# A nanobody against a bacterial (2Fe-2S) ferredoxin domain

The site on this bacterial (2Fe-2S) ferredoxin domain-containing protein posed a mixed chemical problem. Its helices offered a nonpolar patch of leucines and alanines, while the adjoining loops were rich in glycine and lysine and carried a glutamate and a glutamine. A binder had to cover the hydrocarbon without leaving nearby charges and backbone groups stranded.

Target sequence: MAPPLKAIGAEWQGAVLVCGKCTKKVGGGFGKKARTPLAKLLRKLLGLKKGRKAPLGIVETRCLGLCPKNAVAMIDARRPDQWLVVPKGADVAELAARIARVP

Starting nanobody (VHH): QVQLVESGGGSVQAGGSLRLSCAASGSTSSIFWMGWFRQAPGKEREGVAALLTGFGLTYYANSVKGRFTVSLDNAKNTVYLQMNSLKPEDTALYYCAAQARVKGYVREPEDYDYWGQGTQVTVSA

Structure prediction before any mutation:
């Protein structure tokens, strides 16, 4: 049988999932030269680092099963029934503001 | 370069409310996160709440979630901690802190560069 589960504490108050396959297809896709991955730019704007001690988790995932052209699929796990399609080159500051406002 | 002054502490009966203020002055445009910490006698200083300046992302310790609300008045450079449904376990010296360099984390005292003097909150049974 499988070994017992081990729980490790974390400080995430939510999670944002960003499609890694989409990110690769658009060559990063964001920032001034359209080469910065969405997840990286969002962490920079929101003053976050990777890891369990961040106040919000921003994670690049494998394919989410939605593969838009010239865009990146994203899910805010606090509202999992509404997926977002973020076009390459979109205004990430407005997206960051939307993410920060979710209770 | 950043000065933080807390106010609003006091004594209240269990179930009551208090609102703490933290006025920031100096190089406030360099601040990323503002945090509230507390320290009860014989315990380590613990993170209570934090707010990202600019975008307003918030963080709350599980022990205060739903009872405490952190907010920011940008015009006054003042962060508030509204404390409702207070319990005797909330009795502590409360500190305001500011993160002037991006650290990516908000809960530990080491994540913050500037500190206020603290304001006492006492909650009687």

Numbering runs sequentially along each chain and follows no antibody scheme. All structures, and every gain, loss or tie in binding, were computed rather than measured.

In the starting model, the nanobody's CDR2 lay against the target helices, and its CDR3 ran along the loop from target G47 to P55. W33 of CDR1 hydrogen-bonded to the backbone of target G47 and rested on target P55. Every replacement below was made in the nanobody, and each mutant was compared with the template, meaning the best design up to that point.

## CDR2 and the target helices

If F55Y was made in the starting design, binding was predicted to be far poorer. F55 in CDR2 had lain against target L45, L46, A93, A96 and A97, and the mutant could not be placed reliably on the target. Tyrosine keeps the ring and adds only a hydroxyl, so the old contacts did not explain so large a loss.

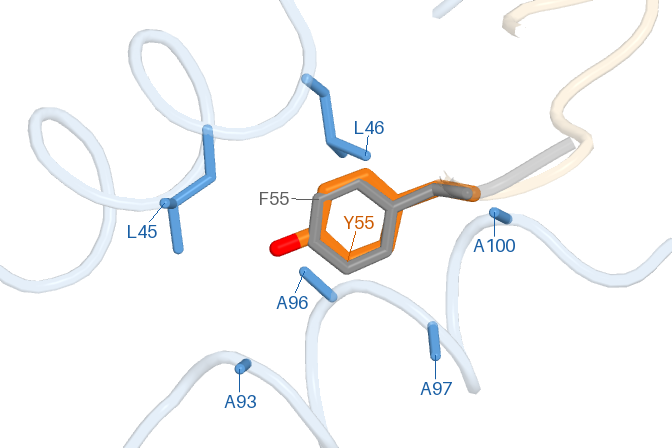
Nanobody F55Y near target L45, L46, A93, A96 and A97, with the old side chain gray, the new one orange and target residues blue. Each close-up shows one of several predicted models, with close polar atoms joined by dashes; the text goes by what most predictions agree on, which may be fewer bonds.

## CDR3 and the lysine-rich loop

When G104A was introduced, predicted binding was greatly weakened. G104 in CDR3 had only grazed target G47, L48, K49, A54 and P55, and the mutant had no dependable binding mode. Alanine adds a methyl and restricts the backbone, which may have mattered in this particular version of the loop.

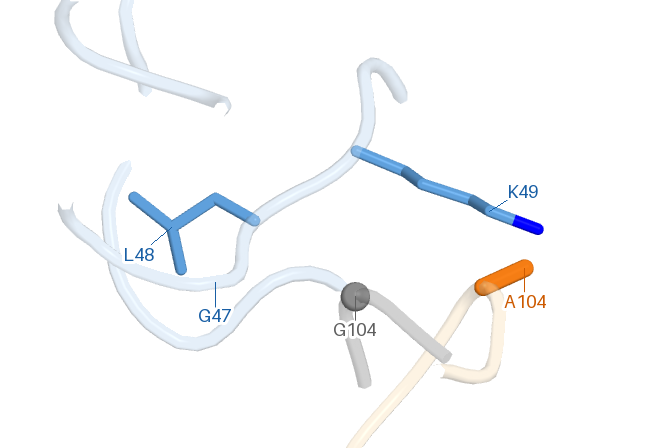
G104A, overlaid on the template's pose, beside target G47, L48 and K49.

Upon V106W, the modelled complex formed far less readily. V106 in CDR3 had sat against target P55, a small nonpolar side chain meeting a small nonpolar ring. The much larger indole may not have fitted there, although the mutant's placement was too uncertain to show a clash.

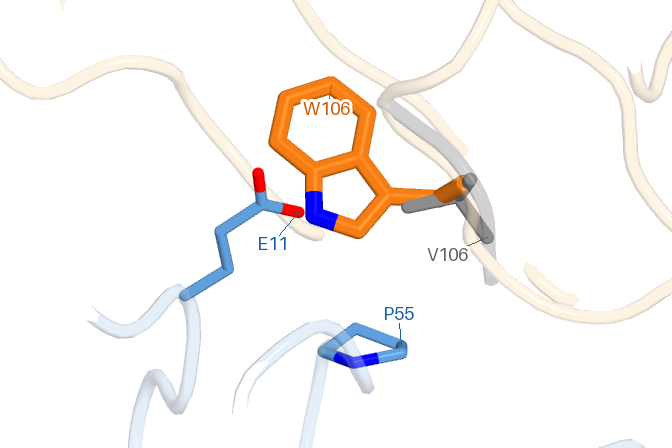
V106W, overlaid on the template's pose, with target E11 and P55.

F32K with V102P was predicted to be beneficial for binding, and this mutant became the template. Position 32 in CDR1 had no lasting contact before or after, while P102 in CDR3 merely brushed target G47, against which V102 had packed. Elsewhere, nanobody Y59 gained a hydrogen bond to target E11, and nanobody E108 no longer sat near that like charge. Proline may have stiffened CDR3 in a useful shape, but neither replacement was tested alone.

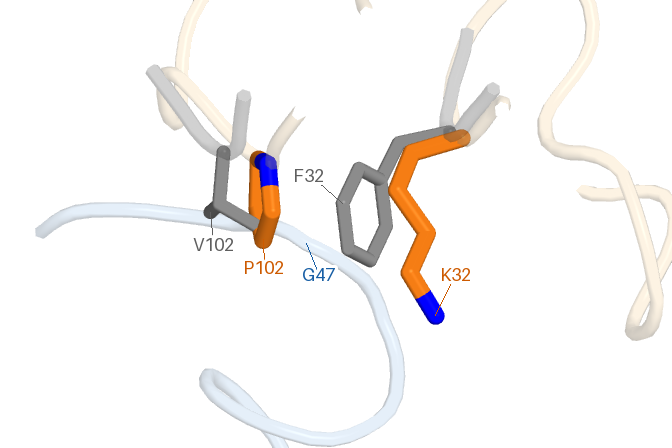
V102P and F32K, shown with target G47.

## CDR2 and the edges of the nonpolar patch

For F55W, Y59R and G104S together, the computed verdict was strongly destabilizing, and no reliable complex emerged. In the new template, F55 covered the helical patch, and Y59 in CDR2 lay on target Q13 and P55 while bonding to target E11. G104 now made backbone hydrogen bonds with target G47 and K49. The mutant enlarged a ring, traded another for a charge and added a side chain at G104, so the cause could not be singled out.

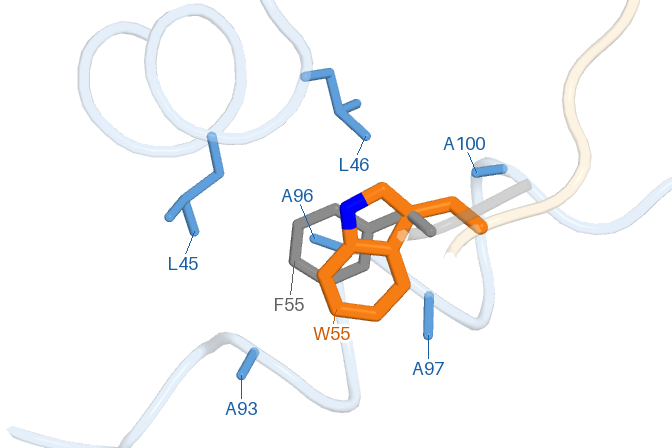
F55W with target L45, L46, A93, A96, A97 and A100.

If L52T, F55L and L57F were made in CDR2, binding was expected to be much poorer. L52 had touched target L46, F55 the helical patch, and L57 target L48, L56 and A100. No convincing arrangement replaced these contacts. Position 52 became smaller and more polar, 55 lost its ring and 57 gained one, which probably spoiled the combined fit.

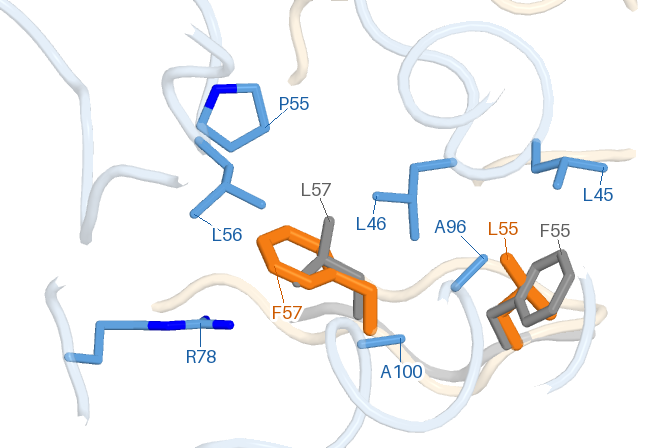
F55L and L57F among target L45, L46, P55, L56, A96 and A100.

When L52I, Y59L and Y105F were introduced, predicted binding fell sharply and the pose became uncertain. Y105 in CDR3 had lain along target K49, K53 and A54 and hydrogen-bonded to the backbone of target K50. Both tyrosines lost their hydroxyls, plausibly costing that bond and the one from Y59 to target E11. Isoleucine also changed the shape presented to target L46, and its share of the loss was unknown.

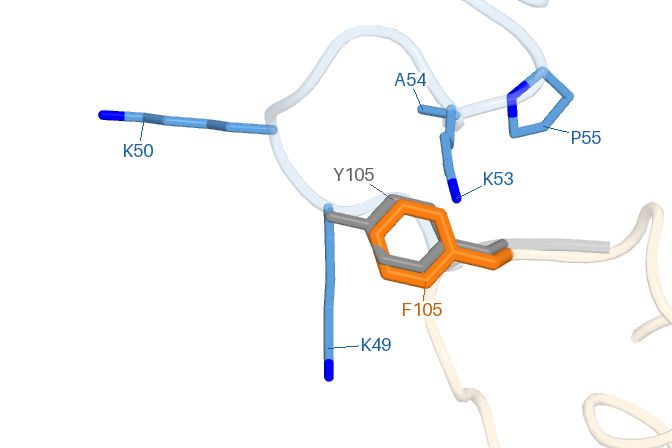
Y105F beside target K49, K50, K53, A54 and P55.

Upon L57S with K103E, the complex was predicted to form much less readily, with no trustworthy geometry. Serine is too small and polar to cover target L48, L56 and A100 as leucine had. K103 in CDR3 had made only glancing contact with target K49, and a glutamate there might have seemed a good partner. Any such attraction was not enough to rescue the pair.

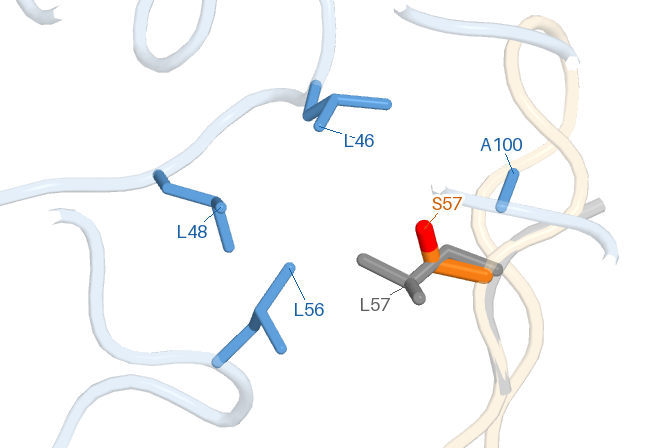
L57S, overlaid on the template's pose, near target L46, L48, L56 and A100.

## The CDR3 backbone at position 104

G104A alone, now alongside K32 and P102, was predicted to be highly detrimental. Glycine's backbone bonds to target G47 and K49 gave way to an ill-defined complex. Alanine has the same backbone groups, so any penalty presumably came from how the surrounding loop accommodated its methyl.

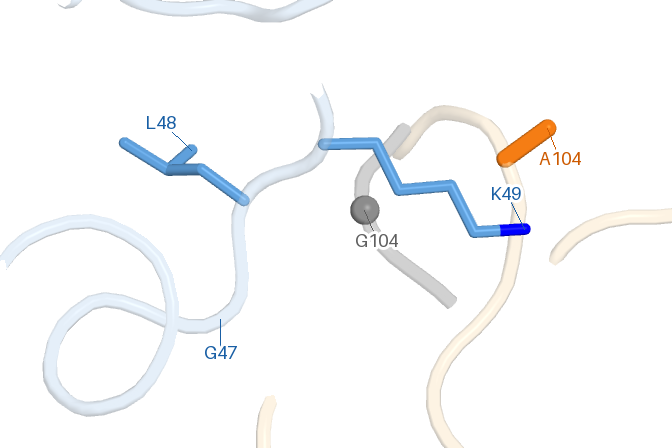
G104A, overlaid on the template's pose, next to target G47, L48 and K49.

For Y59H with G104H, the prediction was severely destabilizing, and the nanobody found no settled position. Histidine is shorter than tyrosine and may not have reached target E11 from position 59. At 104 it put a bulky ring where the two backbones had been close enough to hydrogen-bond. Either replacement could have been responsible.

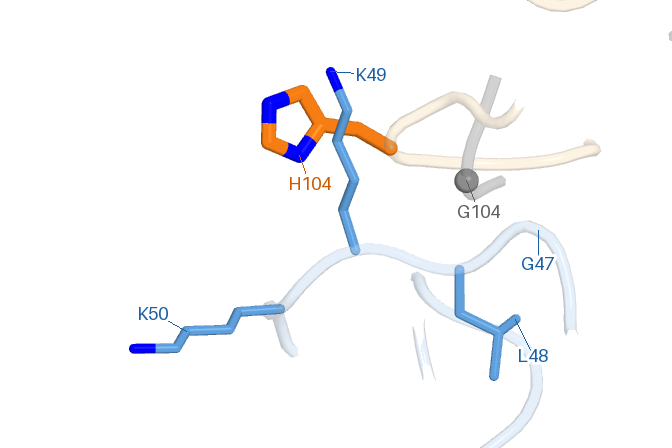
G104H with target G47, L48, K49 and K50.

If F55G, Q99T and G104A were combined, binding was likely to be far poorer, as the model gave no credible complex. Glycine removed the whole side chain that had covered the target's helical patch. Q99 in CDR3 had no persistent contact to lose. G104A had already scuttled binding on this template in the model, so the other replacements could not be judged.

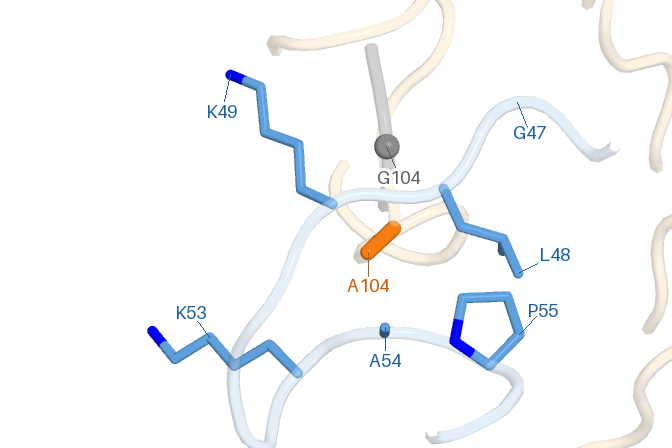
G104A, overlaid on the template's pose, with target G47, L48, K49, K53, A54 and P55.

When G104S and Y105L were introduced, modelled binding was greatly weakened and the binding mode was unresolved. These neighbours had held the target loop through G104's bonds to G47 and K49 and Y105's bond to K50. Leucine has neither a hydroxyl nor a flat face to lay against the hydrocarbon stems of lysines, and serine may have disturbed the backbone pairing.

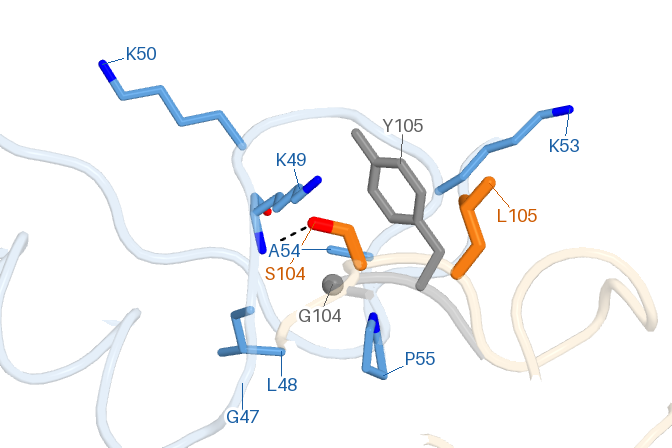
G104S and Y105L along the target loop, including G47, K49, K50, K53 and P55.

## The helical patch and the neighbouring loops

Upon F55V, the complex was predicted to form less readily, though it kept a defined pose. Valine touched only target A97 and A100, giving up phenylalanine's contacts with target L45, L46, A93 and A96. Nanobody L57 picked up target L46, but Y59 lost its bond to target E11, and nanobody E108 again came close to that acid. A nonpolar side chain apparently also needed enough reach to span the patch.

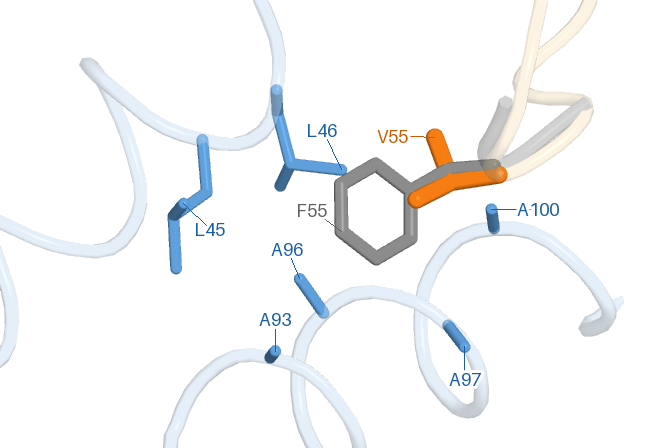
F55V facing target L45, L46, A93, A96, A97 and A100.

G56Y, L57Q and G104N together were expected to be very detrimental, and the mutant could not be positioned with confidence. G56 in CDR2 had just skimmed target A100, so a tyrosine there may have lacked room. Glutamine brought a polar amide to the nonpolar contacts of L57, and asparagine added bulk beside the backbone bonds to target G47 and K49. Their effects could not be separated.

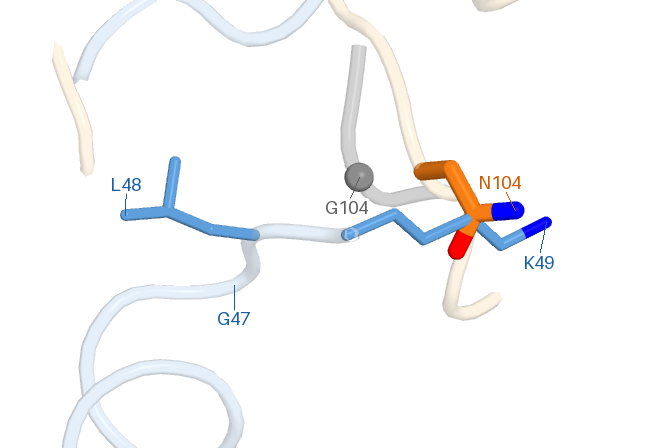
G104N, overlaid on the template's pose, beside target G47, L48 and K49.

For F55Y with Y59R, the computed verdict was strongly destabilizing, with no dependable interface left to inspect. Position 55 kept a ring for the helical patch. Arginine could in principle have paired with target E11, but it gave up the ring that Y59 had laid on target Q13 and P55.

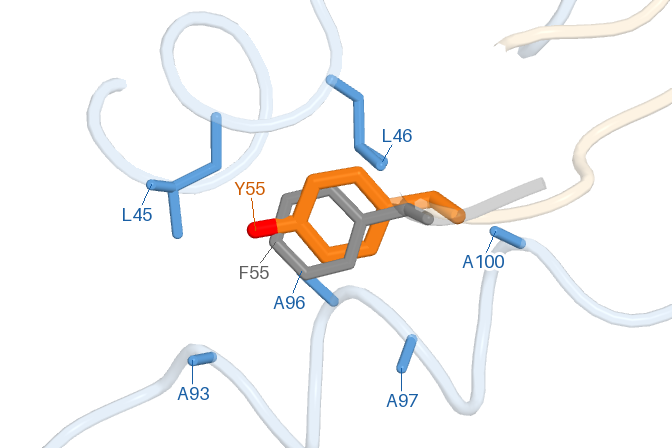
F55Y with target L45, L46, A93, A96, A97 and A100.

If F55Y was made alone on this template, binding was predicted to be better, and the mutant became the new template. Y55 kept target L45, L46, A96 and A97, lost A93 and showed no new hydrogen bond, so the contacts did not explain the gain. The result did point to Y59R as the liability in the preceding pair. It also showed that background mattered, since F55Y had fared badly before K32 and P102 were present.

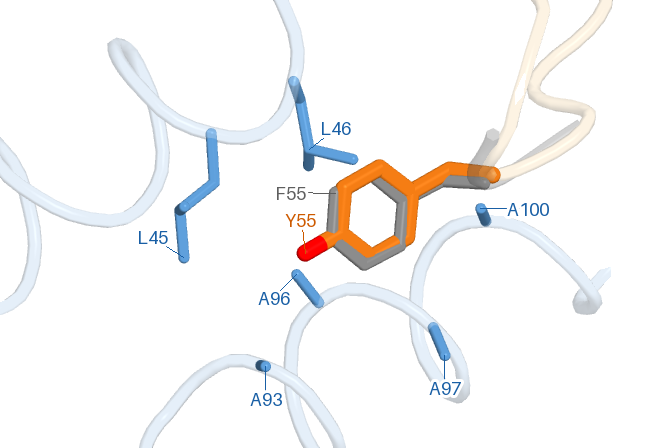
F55Y against the target helices at L45, L46, A93, A96, A97 and A100.

When Q99T, G104A and D111E were introduced, predicted binding was greatly improved, and all were carried forward. D111 in CDR3 had made no stable contact, whereas the longer E111 formed a salt bridge with target K49. A104 kept the backbone bond to target G47 that glycine had made in this template, and T99, like Q99, had no lasting contact. Nanobody K103 now lay against target G47, L48 and K49, while L57 lost target L56 and framework K65 lost its bond to target Q13.

The salt bridge was an appealing explanation, but no mutant isolated it. Alanine at 104, unfavorable in earlier backgrounds, was at least tolerated in this one.

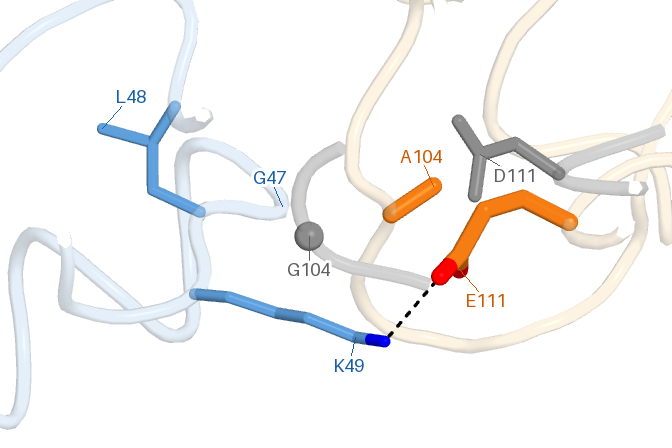
G104A and D111E with target G47, L48 and K49.

Upon the reversion Y55F, the modelled complex formed about as readily, and the template kept Y55. Phenylalanine regained target A93 and retained target L45, L46, A96 and A97. In this background the ring seemed to matter and the hydroxyl little.

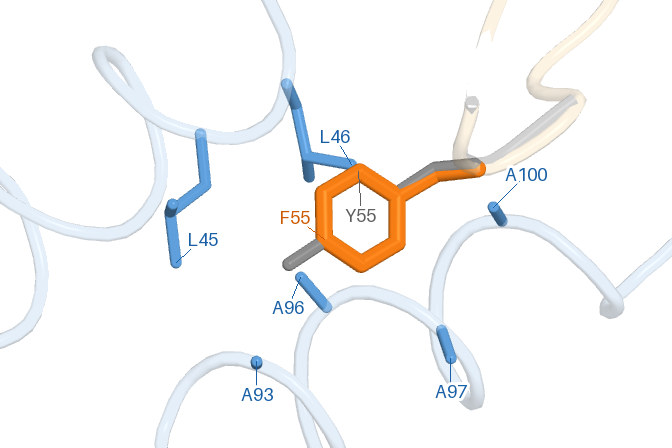
Y55F near target L45, L46, A93, A96, A97 and A100.

## The whole interface

The best design carried F32K, F55Y, Q99T, V102P, G104A and D111E. It was predicted to bind far better than the starting nanobody, with a confidently modelled interface.

Final sequence: QVQLVESGGGSVQAGGSLRLSCAASGSTSSIKWMGWFRQAPGKEREGVAALLTGYGLTYYANSVKGRFTVSLDNAKNTVYLQMNSLKPEDTALYYCAATARPKAYVREPEEYDYWGQGTQVTVSA

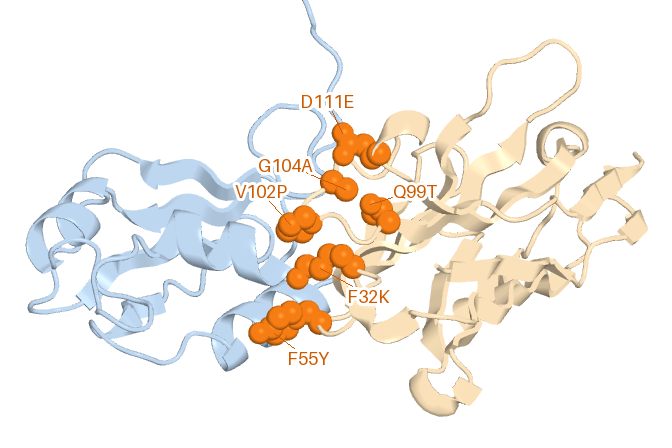
The final complex, with the target pale blue, the nanobody pale orange and side chains that differ from the start as orange spheres.

On the target's helical patch, the predictions favored phenylalanine or tyrosine at nanobody position 55, flanked by L52 on target L46 and L57 on target A100. Along the target loop, they favored backbone hydrogen bonds from nanobody W33 and position 104 to G47, and from Y105 to K50. They also favored a compact V106 on target P55, and a tyrosine at 59 that covered target Q13 and P55 while bonding to E11. At the rim, the best model matched charges, pairing nanobody E111 with target K49, E108 with target K53, and R107 with target E11.

The predictions disfavored valine at 55, tryptophan at 106 and arginine at 59. Polar residues at 57, anything larger than alanine at 104 and loss of Y105 appeared only in unfavorable combinations, so those warnings were less certain. Even small steps such as F55Y and G104A were favored only in particular backgrounds, and are best judged together with the loops around them.